# Reworking a minibinder against glutaconyl-CoA decarboxylase subunit gamma

The target is glutaconyl-CoA decarboxylase subunit gamma from Acidobacteriota.

Target sequence: MKRTLTIGDETHELELHRRHGQLFMVWDGEEMPLDIVRVEPTSYSIIMDGHSVGVNIDRIRCADPDLHGFRASLYDGAYEFTLQDPNKTLLAAAMARAKQGGTGLIKALMPGKVIKLFVHEGEQVEEGQPILILEAMKMQNEYVAPFAGTVKAIHAVEGVNLEIHAPMLTLEPAAAAQ

Starting binder: MSIEEIRRKLRRFFRRQGYSEELFEDTMDELEDMVYFYGDGESVEMLLKPGNSRLLYYFVEEVREANQ

Computed backbone of the complex, before any changes:
């Protein structure tokens, strides 16, 4: 996920990635590992080149409604910066999907064999209702409906091996009561 | 809403979906940022409100797609 950071007159692009519990930052196209621990809700300990740096981050008022202002307080002073809010983009996309009544494509989250289908096309299901069992690594994994809706299509076949991300079922959302 | 309460509610949603622990932590990072750094705890409460599981599902999918 890319974010735009502005500090003083400088603008930087950054991405954060998590791989096997390790956080990495891509800063202006260069990837580096981050060793960062949240020690309080707004306070962090960052280890860089074997040195620990404490940072407290406060939210500050920003006149631009599309930006978030922050103040980082370190041992040597305070630094004000802004970030473009990427969460508006993610939440807006999620809300657009929900508003459009878009279907939910449920995919295999691991390789495995479909050993049981509990539902059929056209069936109404409730949130949390079992839909299928996928056997992976000799363990049976029960998948449930993530929301209420109608089974629009079933792509999984009992007895068939699926690869990771293979489509299993399309769920059409029920009309939301609001 | 406390971070502990947010984590518990998100864990409950994740428990039966088969999502990875990495996705759980990435989603938690986004929710924590919304509360602490963006001042949008109202959106987090909306996402975790009973009856909004469809919106939460789409939000989690957006997080997953953004981190591929």
């Amino acid at each position: 996920m890319k974010r735009t950071l502005t500090i003083g007159d400088e603008t930087h692009e950054l991405e954060l990635h998590r791989r096997h519990g390790q956080l990495f930052m891509v800063w202006d196209g260069e990837e580096m590992p981050l060793d960062i621990v949240r020690v309080e809700p707004t306070s962090y300990s960052i280890i860089m080149d074997g040195h620990s740096v404490g940072v407290n981050i406060d939210r500050i008022r920003c006149a631009d409604p599309d930006l978030h202002g922050f103040r980082a307080s370190l041992y040597d002073g305070a630094y004000e910066f802004t970030l473009q809010d990427p969460n508006k983009t993610l939440l807006a996309a999620a809300m657009a999907r929900a508003k459009q009544g878009g279907t939910g494509l449920i995919k295999a989250l691991m390789p495995g064999k479909v050993i049981k289908l509990f539902v059929h096309e056209g069936e109404q299901v409730e949130e949390g209702q079992p839909i299928l069992i996928l056997e992976a690594m000799k363990m049976q994994n029960e998948y449930v409906a993530p929301f209420a809706g109608t089974v629009k299509a079933i792509h999984a076949v009992e007895g068939v091996n699926l690869e990771i991300h293979a489509p299993m079922l399309t769920l059409e959302p029920a009309a939301a009561a609001q | 809403m406390s971070i502990e309460e947010i984590r518990r509610k998100l864990r409950r949603f994740f428990r039966r979906q088969g999502y990875s622990e990495e996705l759980f932590e990435d989603t938690m990072d986004e929710l924590e940022d919304m509360v602490y750094f963006y001042g949008d705890g109202e959106s987090v409460e909306m996402l975790l409100k009973p009856g909004n599981s469809r919106l939460l599902y789409y939000f989690v999918e957006e997080v997953r797609e953004a981190n591929q």

Every structure and binding effect described here is predicted by computation, not measured.

## The binder's second and fourth helices

What does M34Q/G39D do to the starting design, our first reference? Binder M34 rests against target N87, while G39, in a loop, only grazes target R59. The modelled interface deteriorates sharply, leaving no reliable binding pose. Losing a nonpolar side chain could be responsible, as could restricting a flexible glycine, but this round cannot separate the two.

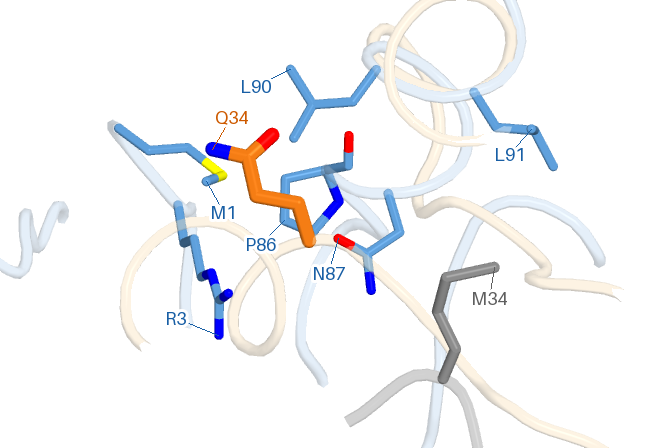
M34Q laid onto the reference pose near target N87, L90 and L91, with the old side chain gray, the new one orange and target residues blue. Each close-up shows one of several predicted models, with close polar atoms joined by dashes; the discussion ignores those that don't recur across predictions.

Can an acid stand in for an aromatic ring, as in Y57E? Binder Y57 lies against target P146 and F147 and hydrogen bonds to the backbone of target L105. This single substitution is predicted to be severely damaging, and the binder has no convincing placement. Glutamate probably cannot cover this nonpolar patch, and it would bring a charge where the ring used to sit.

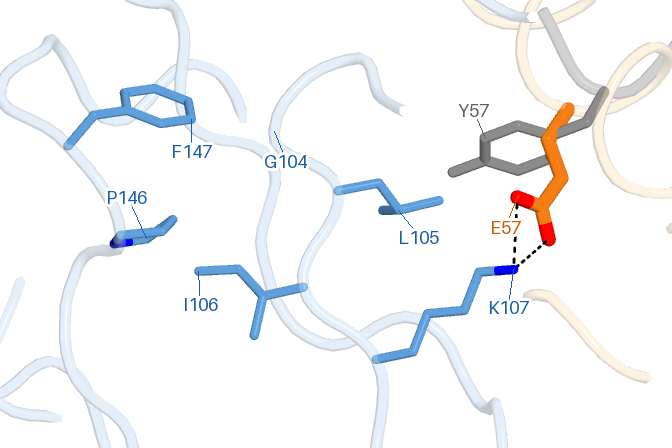
Y57E beside target L105, P146 and F147.

What happens when R54M/R64S removes two positive charges? Binder R54 runs along target A98, F147 and P173 and hydrogen bonds to the A98 backbone, while binder R64 sits near a like charge, target K107. Computed binding is about unchanged, so the reference stays. M54 keeps the packing without the hydrogen bond, and S64 makes no lasting contact. Nonpolar contact may be much of what position 54 supplies, although losses and gains at the two sites could cancel.

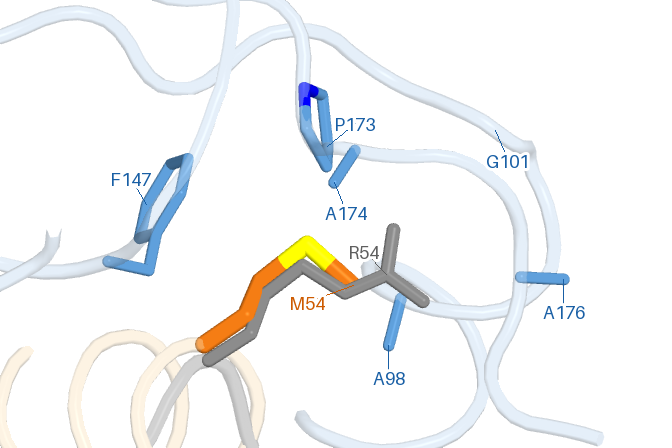
R54M among target A98, F147 and P173.

## The target's R18–G21 segment and the binder's first loop

How does E22R/R54K fare? Binder E22 hydrogen bonds to the backbone of target H20, and R54 occupies the A98 site just described. Predicted binding is weaker. K54 preserves arginine's contacts, but R22 only skims target R18 and H20, and binder R16 loses its salt bridge to target E142. A positive charge near target R18 is a plausible culprit, though it is not tested alone.

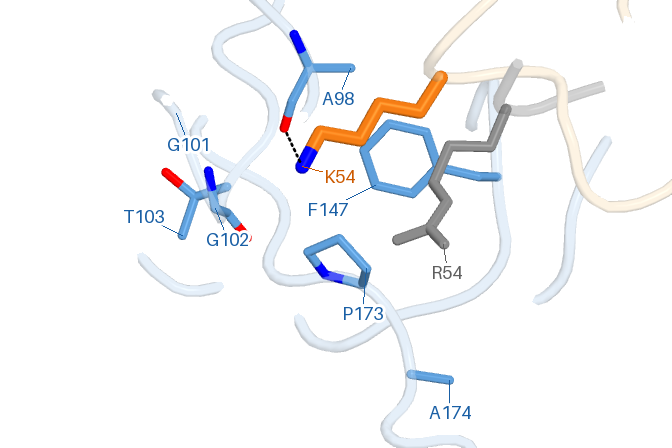
R54K next to target A98, F147 and P173.

What about E22D, which shortens the acid that bonds to the target's H20 backbone? The modelled interface improves, and this design becomes the reference. D22 nestles against target R18, R19 and H20 and hydrogen bonds to the backbones of both H20 and G21. Elsewhere, binder N67 gains contact with target M1. The shorter side chain appears to hold its negative charge at a better distance for this loop.

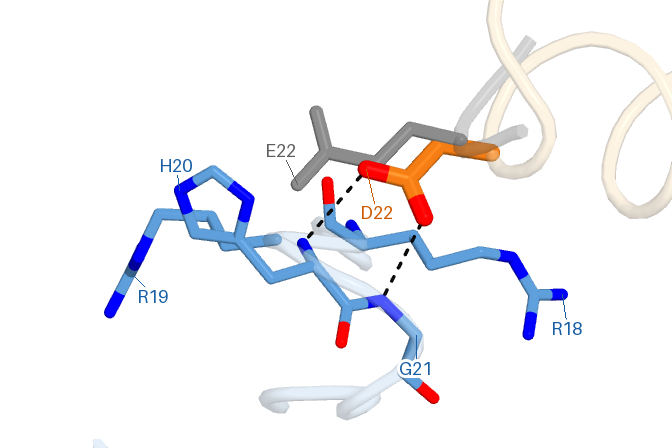
E22D with target R18, R19, H20 and G21.

Where does R15A/R16K/Y19L/E61L take the design? Binder R16 forms a salt bridge with target E142 and meets target V144 through both packing and a backbone hydrogen bond. Binder Y19 touches target L109, while R15 and E61 merely brush target V144 and R97, respectively. Computed binding goes down, and the reference stays.

L61 now lies against target R97, but A15 and L19 have no persistent partners, and K16 makes only glancing contact with target A174–A177. The binder's loop seems to have lost its mooring, though no single substitution can be blamed.

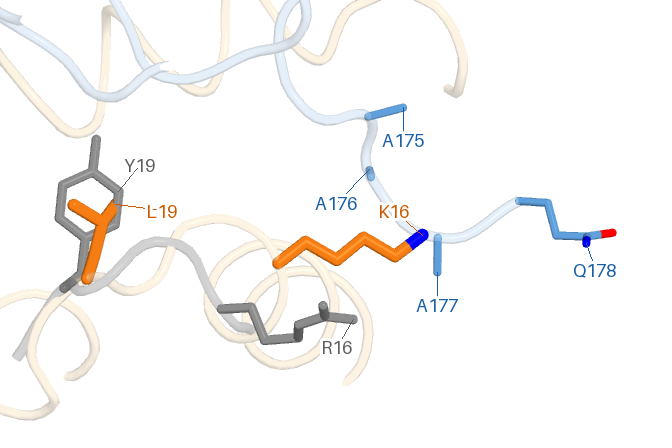
R16K and Y19L, with the old binder laid onto the new pose and target A175–Q178 drawn.

## Around target R97 and A98

How does the aromatic pair R54Y/Y58F compare? In the reference, binder R54 contacts target A98, F147 and P173 and bonds to the A98 and G102 backbones. Binder Y58 lies along target A94, R97 and A98 and bonds to the T103 backbone. The pair is favored by the calculation, and both substitutions are carried forward.

Y54 keeps the packing and the bond to target G102. F58 gives up its hydrogen bond but adds packing with target G102 and T103, and binder Y57 gains contact with target G104. The rings probably fit this surface more snugly, but the credit belongs to the pair.

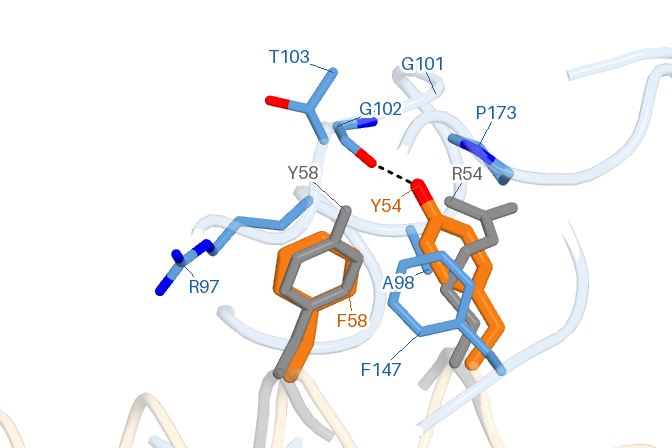
R54Y and Y58F near target R97, A98, G102, T103, F147 and P173.

What comes of E25Y/D33Q/Y54F/E62D? Binder E25 touches target R18, D33 pairs with target R38, and Y54 bonds to target G102. Binder E62 lies along target L90, A93 and A94 and forms a salt bridge with R97. Predicted binding is far weaker, with no trustworthy pose. Removing two acids and shortening another may leave the target's arginines poorly matched, and the missing hydroxyl at 54 could add to the cost.

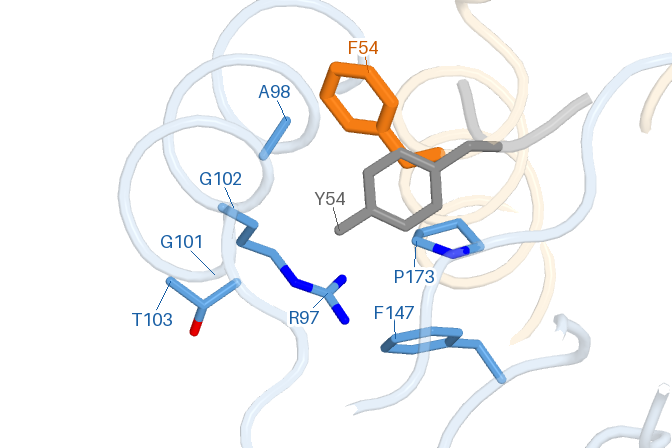
Y54F near target A98, G102, F147 and P173.

What is the effect of G39M/L47G/E65S/N67Y? Binder G39 has no regular partner here, L47 touches target L91, E65 pairs with target R97, and N67 lies against target M1 and bonds to its backbone. The combination is strongly disfavored by the calculation, which cannot place the binder with confidence. Glycine may destabilize the binder's third helix, and serine cannot form a salt bridge, but the individual costs are unknown.

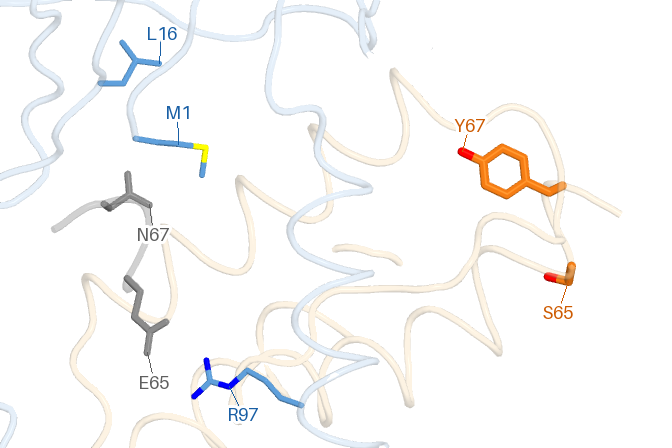
N67Y and E65S laid onto the reference pose, with target M1, L16 and R97.

## Target L90, L91 and the binder's tail

Does V44A/F59Y change the picture? Binder V44 makes no consistent target contact, whereas F59 sits against target L90 and L91. The pair is predicted to be tolerated, with no real gain, and is not adopted. A44 stays clear of the target, and Y59 keeps the leucine contacts while adding a hydrogen bond to target N87.

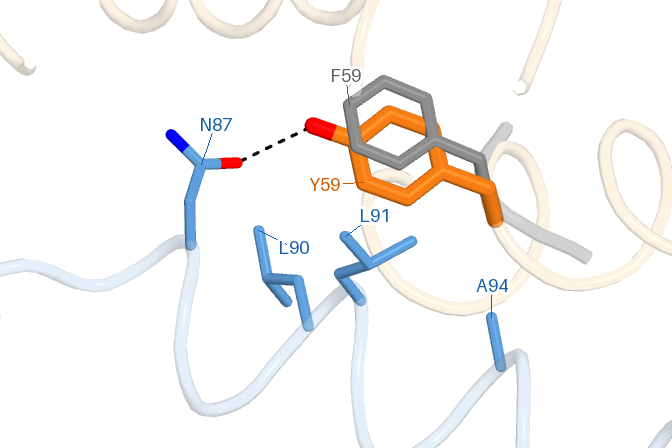
F59Y, made together with V44A, beside target N87, L90 and L91.

And F59Y alone, on the same ring that faces target L90 and L91? Computed binding again holds level, leaving the reference in place. Y59 bonds to target N87 and also touches A94, while binder F13 loses contact with target P146. A new hydrogen bond need not pay off, perhaps because it replaces bonds to water.

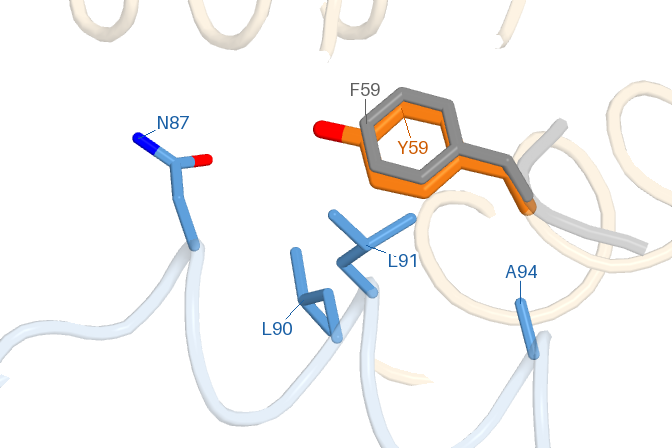
F59Y alone, with target N87, L90, L91 and A94.

How does the binder's tail respond to R64E/E65L/A66V/N67F? Binder R64 is near target K107, E65 pairs with target R97, and A66 and N67 both touch target M1 and bond to its backbone. The modelled interface deteriorates badly, and no dependable pose emerges. Any relief of repulsion at 64 is apparently outweighed by trading a salt bridge and a polar side chain for greasy groups.

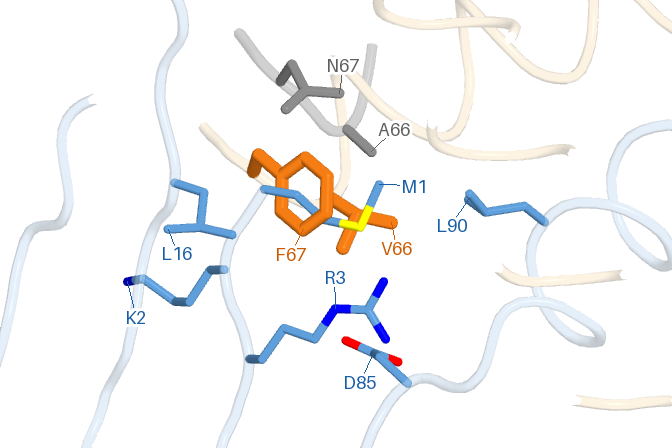
N67F and A66V laid onto the reference pose near target M1, K2 and R3.

What does Y19F/G39S/V44A/F59Y bring? Binder Y19 contacts target L109 and F59 contacts target L90 and L91, while G39 and V44 have no regular partners. The set is predicted to be advantageous and becomes the reference.

F19 only grazes target L109, S39 and A44 remain unengaged, and Y59 keeps the leucine contacts without bonding to target N87. Binder D22 and Y38 gain packing with target H20 and D85, respectively. Since V44A/F59Y was neutral, Y19F or G39S probably contributes, but the contacts offer no clear explanation.

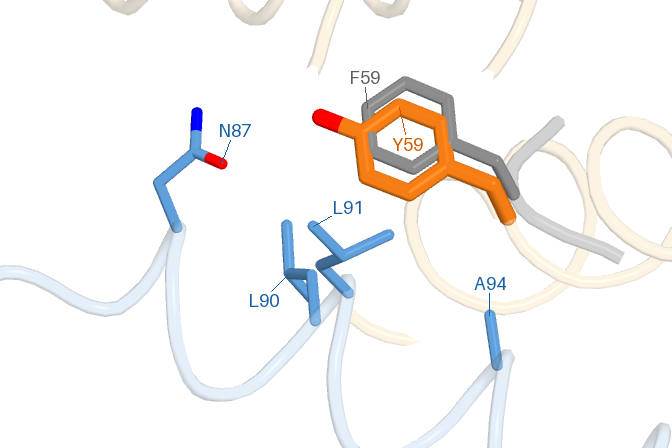
F59Y, from the Y19F/G39S/V44A/F59Y design, near target N87, L90, L91 and A94.

## Rings and acids across the interface

Is F37L/A66H a useful exchange? Binder F37 sits among target T42, Y44, I57 and F70, with a backbone hydrogen bond to target R59, and binder A66 touches target M1. Computed binding goes down, so neither is kept. H66 adds contacts with target K2 and L90, but L37 only skims its pocket, and binder Y54 loses its bond to target G102. Leucine is probably too small to replace the ring.

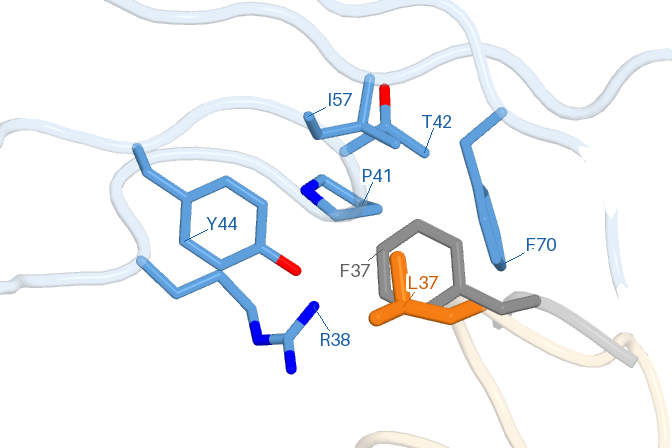
F37L among target T42, Y44, I57 and F70.

How about D22Q/Y57W/E61R/E65L? Binder D22 holds the target's R18–G21 segment, and Y57 covers target G104, P146 and F147 while bonding to L105. Binder E61 brushes target R97, and E65 pairs with it. Predicted binding is much weaker, with no credible pose. Tryptophan may not fit the tyrosine site, and losing three acids while adding an arginine probably suits the target's basic surface poorly.

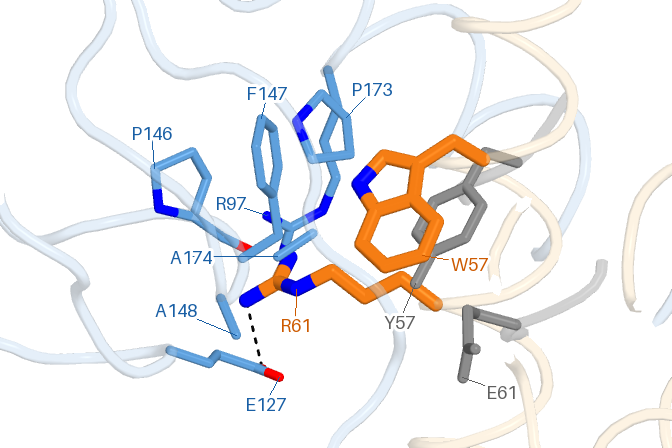
Y57W and E61R with target R97, P146 and F147.

What follows from S20A/D33E? Binder S20 lightly touches target L109, and D33 forms a salt bridge with target R38. The pair is disfavored by the calculation and set aside. A20 makes no lasting contact, E33 pairs with target R3 instead, and binder R16 loses its bridge to target E142. The longer acid may shift the fit, although S20A lies closer in sequence to R16 and could also be responsible.

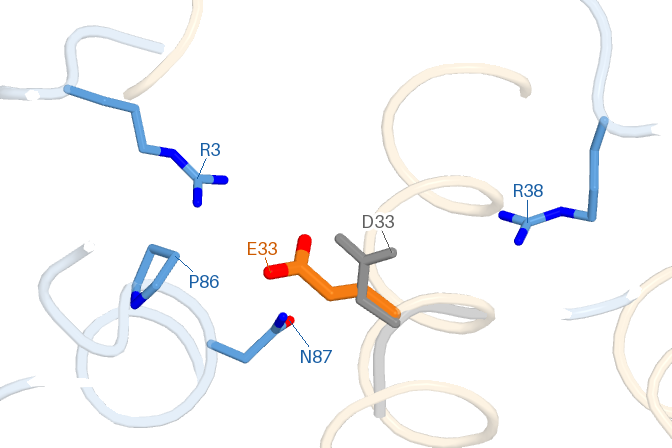
D33E with target R3 and R38.

What does Y54F do by itself? Binder Y54 contacts target A98, G102, F147 and P173, with a hydrogen bond to the G102 backbone. The modelled interface deteriorates, and the tyrosine stays. F54 retains only target A98 and F147 from that set. The hydroxyl likely helps seat the rigid ring, whereas the flexible methionine tried earlier reached target P173 without a hydrogen bond.

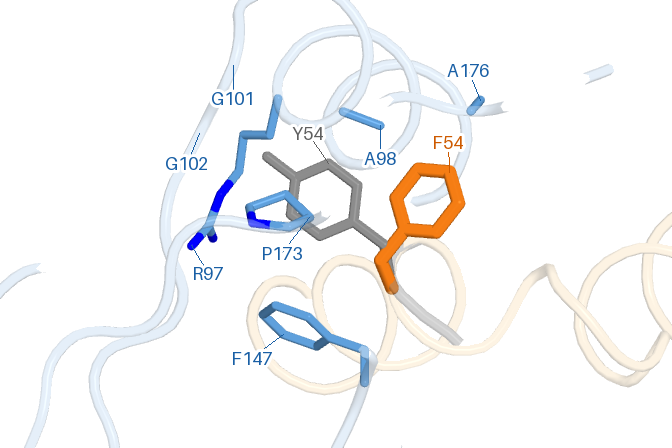
Y54F alone, near target A98, G102, F147 and P173.

## What the target wants from a binder

The best design carries Y19F/E22D/G39S/V44A/R54Y/Y58F/F59Y. Its predicted binding is far stronger than that of the starting design, and its interface is modelled with confidence.

Final binder: MSIEEIRRKLRRFFRRQGFSEDLFEDTMDELEDMVYFYSDGESAEMLLKPGNSYLLYFYVEEVREANQ

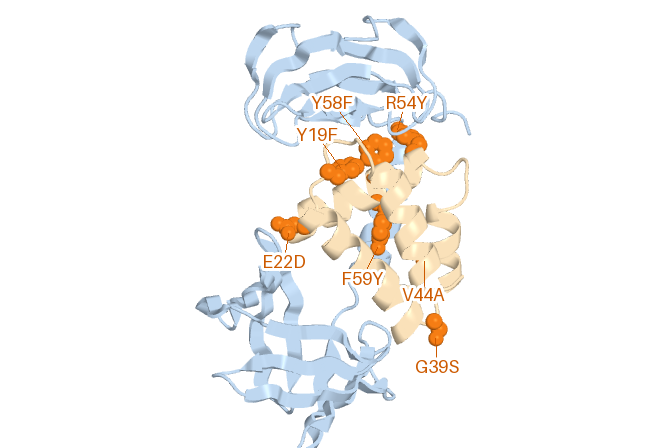
The final complex, with the target pale blue, the binder pale orange and side chains that differ from the start as orange spheres.

The predictions favor aromatic rings on the binder's fourth helix. Tyrosines at 54 and 57 cover the target's F147 region while bonding to its backbone, as the single substitutions at both sites support. F58 works alongside Y54, and either phenylalanine or tyrosine at 59 suits target L90 and L91. On the second helix, F37 appears to fill the pocket lined by target Y44, I57 and F70.

They also favor acids facing the target's basic patches, most clearly a short aspartate at binder position 22. The best design keeps binder D26 and D29 against target R18, E32 and D33 against target R38, and E62 and E65 against target R97. Binder R16 supplies the opposite charge for target E142.

The clearest things to avoid are glutamate at 57 and removal of the hydroxyl from Y54. Shrinking F37, reversing the charge at 22, replacing E65 and reworking the loop around R16 also go with weaker predicted binding, but each was tested only alongside other substitutions.